# Side-chain chemistry at the interface of a minibinder and VPA1222

The site on UPF0213 protein VPA1222 poses a mixed chemical problem. Much of it is β-strand, where backbone groups and small hydroxyl side chains lie among hydrophobic and acidic residues. A binder has to cover the nonpolar surface while compensating any polar group that it separates from water.

Target sequence: MSESVEQHWSVYLIRNNRNALYCGVTNDIERRFKQHQLGKGAKALKGKGPLVLEWSTSFDSKVTAMRAEYFIKQLTKSKKEQLVELKALIAVDDNQQVMFESCSQS

Starting minibinder, 85 residues: QPSPGNISFNKGNVAIVLLKAGDRYFVTIIAKRGGRTLVLSRRVSKRTARRVRRLLKKAKSNEDFYKVVSILLPQMREVLDWALQ

All structures and changes in binding described here come from prediction, and none from measurement. Each mutant is made from the best design so far, called the template, and compared with it. Mutations are always in the binder, and the target's residues are labelled as such.

## 1. A21E and L38Q

A21, in the binder's second strand, rests against target I29, and L38, in the fourth strand, against target A91. Making both polar is predicted to weaken binding greatly, and the starting design remains the template.

The mutant cannot be placed reliably on the target. Each mutation brings a polar group to a nonpolar contact, and the glutamate may also be repelled by target E30, but their effects cannot be separated.

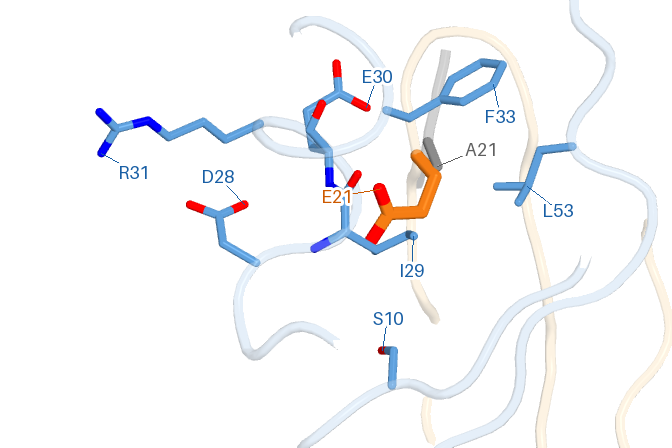
A21E laid onto the template's pose near target I29, E30 and F33, with the old side chain gray, the new one orange and target residues blue. Throughout, dashed lines are the polar contacts of just the one model drawn; the discussion ignores those that don't recur across predictions.

## 2. L19Q

L19, in the second strand, only grazes target S10, I29, S56 and S58. With glutamine here, predicted binding is improved, and the mutant becomes the template.

Q19 hydrogen-bonds to all three target serines and lies against target I29. An amide can both donate and accept hydrogen bonds, so it probably satisfies a cluster of hydroxyls to which leucine offers no partner.

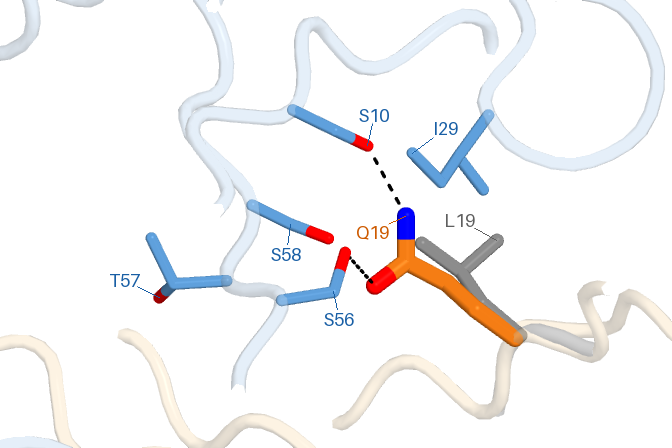
L19Q among target S10, I29, S56 and S58.

## 3. S41A

S41, in the fourth strand, contacts target W55 and T57 and hydrogen-bonds to the backbone of target S56. Removing its hydroxyl is computed to be favorable, and S41A is carried forward.

A41 keeps the contact with target T57, while binder T28 gains a hydrogen bond to the backbone of target S58. The smaller residue may let the neighboring strand settle differently, repaying the lost bond.

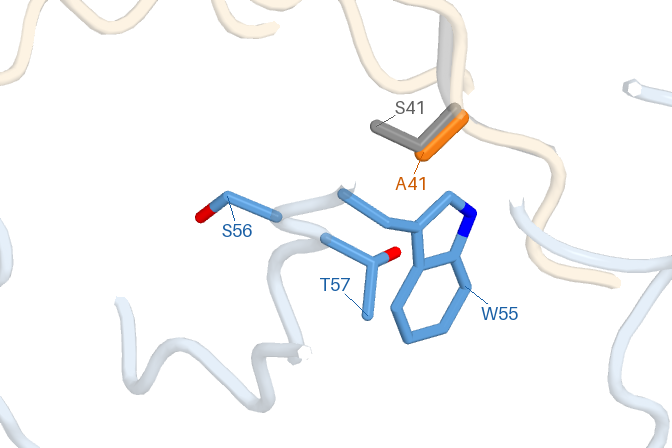
S41A beside target W55, S56 and T57.

## 4. T37P and L73Y

T37, in the fourth strand, pairs its backbone with that of target V92, and the loop residue L73 touches target L86. The double mutant ranks far lower and is set aside.

The binder adopts a different pose, with P37 bonding through its backbone to target S56 and Y73 finding no lasting partner. Proline lacks an amide hydrogen and fits poorly in a strand, so it plausibly disrupts the original pairing, although the bulkier tyrosine may contribute.

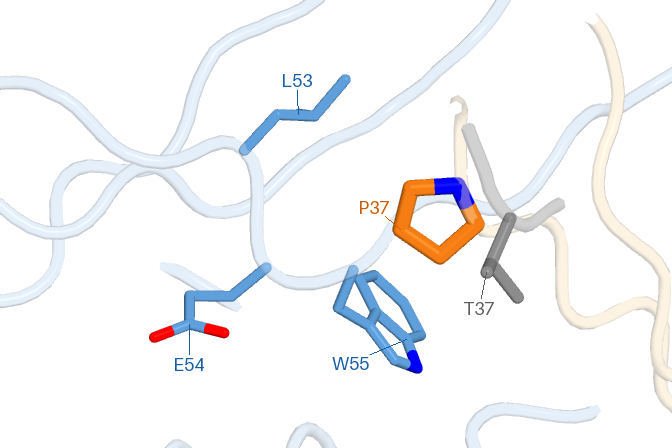
T37P near target L53, E54 and W55, with the old binder laid onto the new pose.

## 5. R36W

R36, in the fourth strand, forms a salt bridge with target E101. Tryptophan is predicted to be about neutral, so the template keeps arginine.

W36 spreads over target A91, V92, D93 and M99, and binder L38 gains contact with target L89. The added packing seems to balance the lost ion pair, so touching more residues need not improve a design.

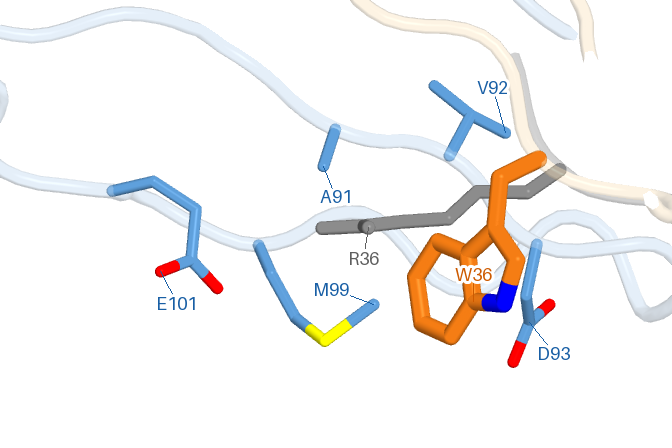
R36W with target A91, V92, D93, M99 and E101.

## 6. A41L

The methyl group of A41 sits against target T57. With leucine in its place, predicted binding is sharply reduced, and alanine stays.

No dependable pose emerges. The likely cause is crowding: where binder and target strands approach closely, a larger branched side chain may force them apart.

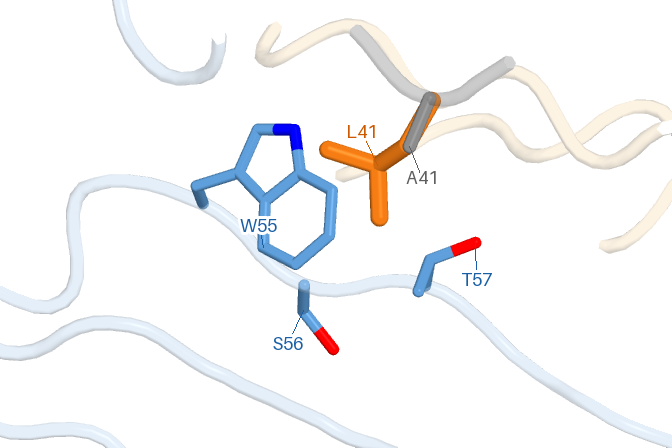
A41L beside target W55, S56 and T57.

## 7. Q19L and L40Y

Q19 hydrogen-bonds to target S10, S56 and S58, while L40, in the fourth strand, leans on target L89. This pair of mutations is computed to be strongly unfavorable, and neither is kept.

L19 makes only glancing contacts. Y40 reaches target L86, L89 and C103 and hydrogen-bonds to the backbone of target L86, while the salt bridge to target E54 passes from binder R24 to R43. Given mutant 2, losing the glutamine probably accounts for at least part of the decline. The tyrosine's own effect is unknown.

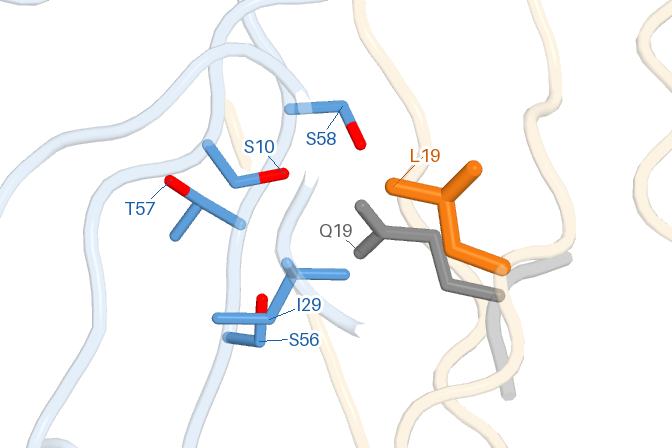
Q19L among target S10, I29, S56 and S58.

## 8. R42V

R42, in the fourth strand, lies against target L86. The valine mutant ranks lower, leaving the template as it is.

V42 still touches target L86, so the contacts do not explain the result. A hydrophobic neighbor is evidently not reason enough to choose a hydrophobic side chain.

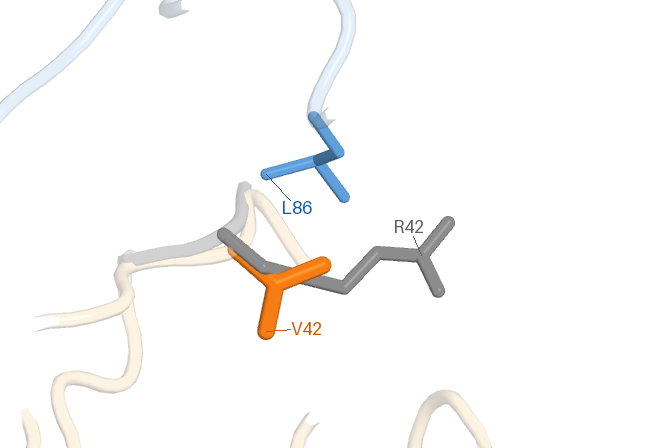
R42V next to target L86.

## 9. K32N

K32, in the third strand, makes a salt bridge with target D60. Asparagine is predicted to be deleterious, and lysine is retained.

N32 scarcely reaches the aspartate. Being shorter and uncharged, it presumably lacks both the reach and the attraction that suit lysine to this acidic loop residue.

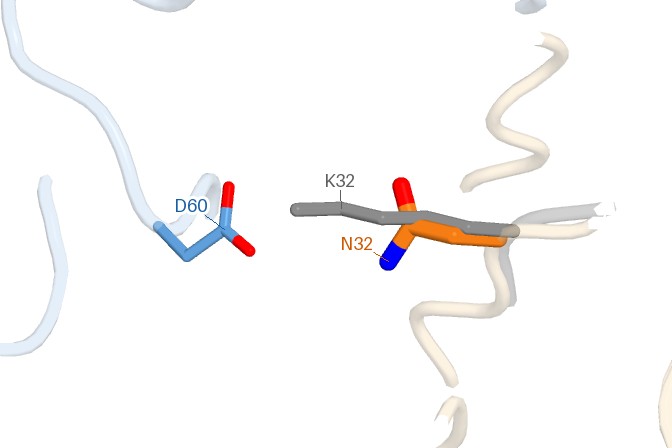
K32N next to target D60.

## 10. T28Q

T28, in the third strand, touches target S58 and hydrogen-bonds to its backbone. Glutamine is predicted to weaken binding and is not adopted.

Q28 keeps that bond and adds another to target T57, and binder L38, L40 and R43 gain contacts too. However, V17 and Q19 lose their interactions with target S58, and R24 loses its bond to the backbone of target L53. The longer side chain may shift the interface at a cost that exceeds the gains.

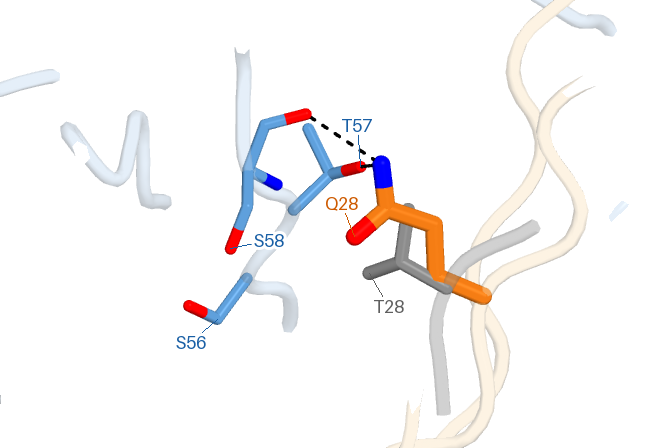
T28Q alongside target S56, T57 and S58.

## 11. A41Y

Tyrosine replaces A41, the small residue facing target T57. The mutant ranks far lower, and the template again keeps alanine.

As with leucine, the binding arrangement is too uncertain to describe. Similar results from an aliphatic and an aromatic residue suggest that size is the limit here.

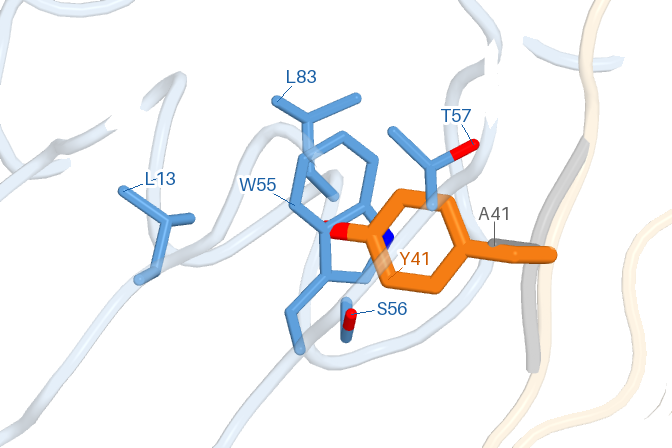
A41Y laid onto the template's pose near target L13, W55, T57 and L83.

## 12. Q19L

Q19, which bonds to target S10, S56 and S58 and touches target I29, now reverts to leucine with no accompanying mutation. Predicted binding is greatly reduced, so glutamine stays.

L19 merely brushes those residues, and the hydrogen bonds are gone. This supports the inference that the serine cluster needs a polar partner. It also shows that Q19L could explain the large loss in mutant 7 without any help from L40Y.

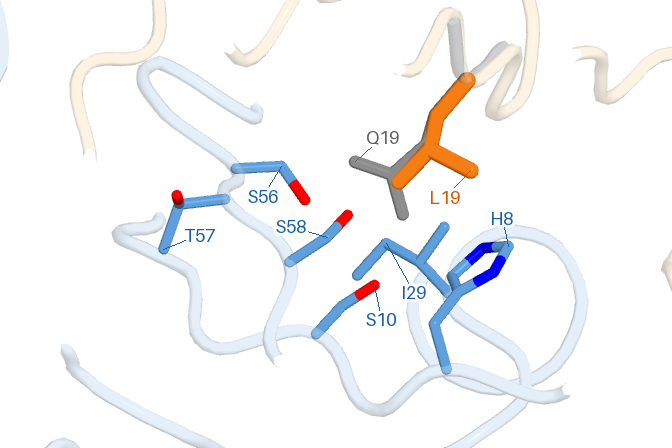
Q19L with target H8, S10, I29, S56 and S58.

## 13. R42E

R42 contacts target L86, and glutamate reverses its charge. The mutation is predicted to strengthen binding greatly, and it enters the template.

E42 still meets target L86. Binder L40 now touches that leucine too, and Q75, in the third helix, hydrogen-bonds to its backbone. Removing the positive charge is unlikely to be the whole explanation, since valine does that and ranks lower. Glutamate may help this region settle against the target, but it has no salt bridge across the interface, and the role of its charge is unclear.

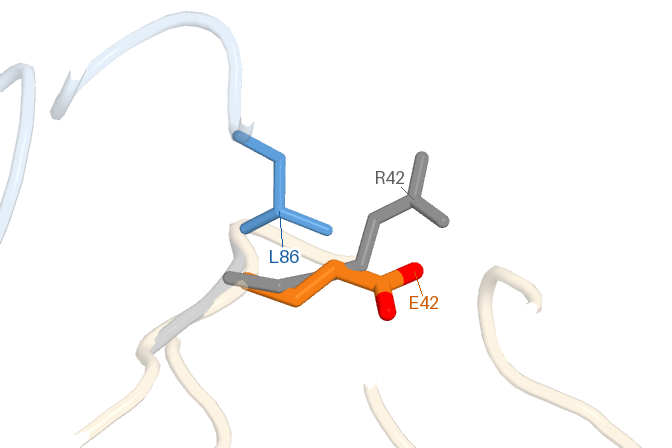
R42E next to target L86.

## 14. V17G and V39T

V17, in the second strand, contacts target H8 and S58. V39, in the fourth, touches target T57 and F59 and pairs its backbone with target I90. Together the mutations are computed to be unfavorable, and both valines remain.

G17 has no persistent contact, and T39 keeps the backbone pairing but loses target F59. Binder T28 also loses its bond to target S58, and A41 its contact with target W55. Poorer nonpolar packing is a reasonable explanation, though either mutation could be responsible.

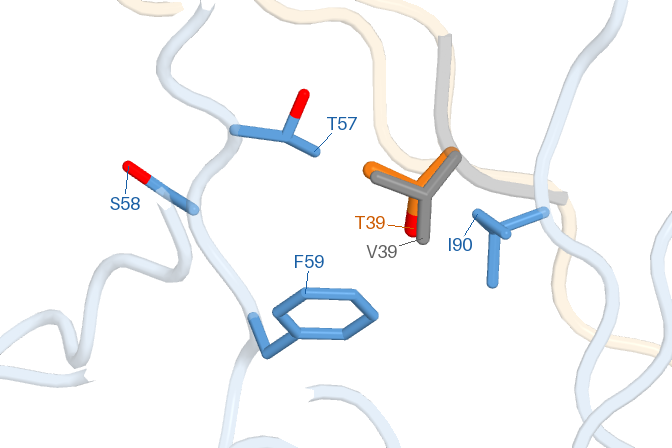
V39T among target T57, S58, F59 and I90.

## 15. A41S and L73A

In the present template, A41 touches target W55 and T57, and L73 touches target L86. The combination is predicted to be beneficial, and both mutations are carried forward.

S41 regains its hydrogen bond to the backbone of target S56, binder T28 loses its bond to target S58, and A73 still contacts target L86. Because alanine outranks serine at position 41 in mutant 3, the gain may come from L73A, or the preference at 41 may have shifted with the template. No single mutant settles this.

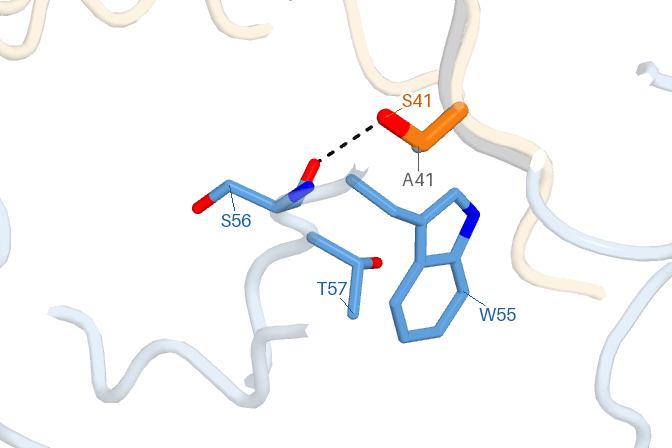
A41S beside target W55, S56 and T57.

## 16. G35K

G35, in a loop, forms a main-chain hydrogen bond with target D94. With lysine, predicted binding is essentially unchanged, and the template keeps glycine.

K35 preserves the bond and rests against target D94 without forming a salt bridge. The interaction here seems to depend mainly on the backbone, which either residue can supply.

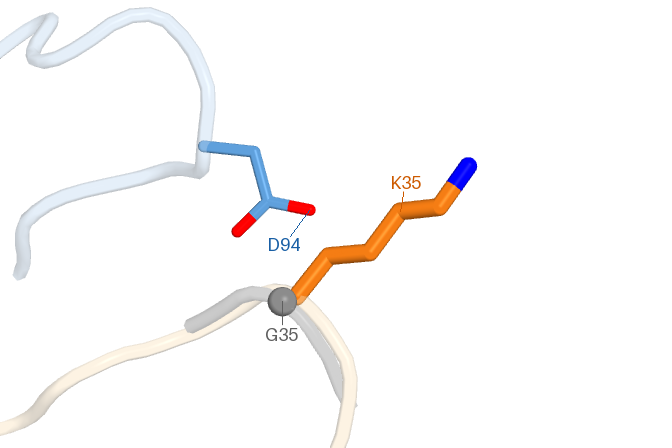
G35K next to target D94.

## The final design and what the target favors

The best design is mutant 15. It differs from the start by L19Q, R42E and L73A, position 41 having returned to serine. It ranks far higher than the starting design, and its interface is predicted with confidence.

Final sequence: QPSPGNISFNKGNVAIVLQKAGDRYFVTIIAKRGGRTLVLSERVSKRTARRVRRLLKKAKSNEDFYKVVSILAPQMREVLDWALQ

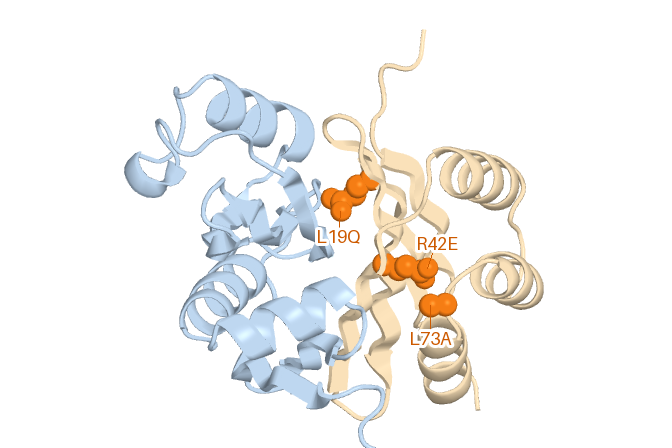
The whole final complex, with the target pale blue, the binder pale orange and the side chains that differ from the start as orange spheres.

The predictions favor a binder whose fourth strand and preceding loop pair with the target's backbone, joining positions 35, 37 and 39 to target D94, V92 and I90. Nonpolar residues surround this pairing and extend across the sheet: V17, A21, L38, V39 and L40, all varied only in double mutants, and the untested F26. Charged side chains meet the target's acids, with lysine preferred to asparagine at 32, opposite target D60. Binder K20 and R24 form further salt bridges, also untested.

The clearest preferences are for glutamine at 19, facing the target's serines, for glutamate at 42, beside target L86, and for a small residue, alanine or serine, at 41. Alanine suffices at 73 alongside S41, while 35 tolerates lysine and 36 tryptophan. The predictions argue against bulk at 41, leucine at 19, valine at 42 and glutamine at 28. With less certainty, since the evidence comes from paired mutations, they also disfavor proline in the pairing strand and polar residues or glycine at the nonpolar contacts.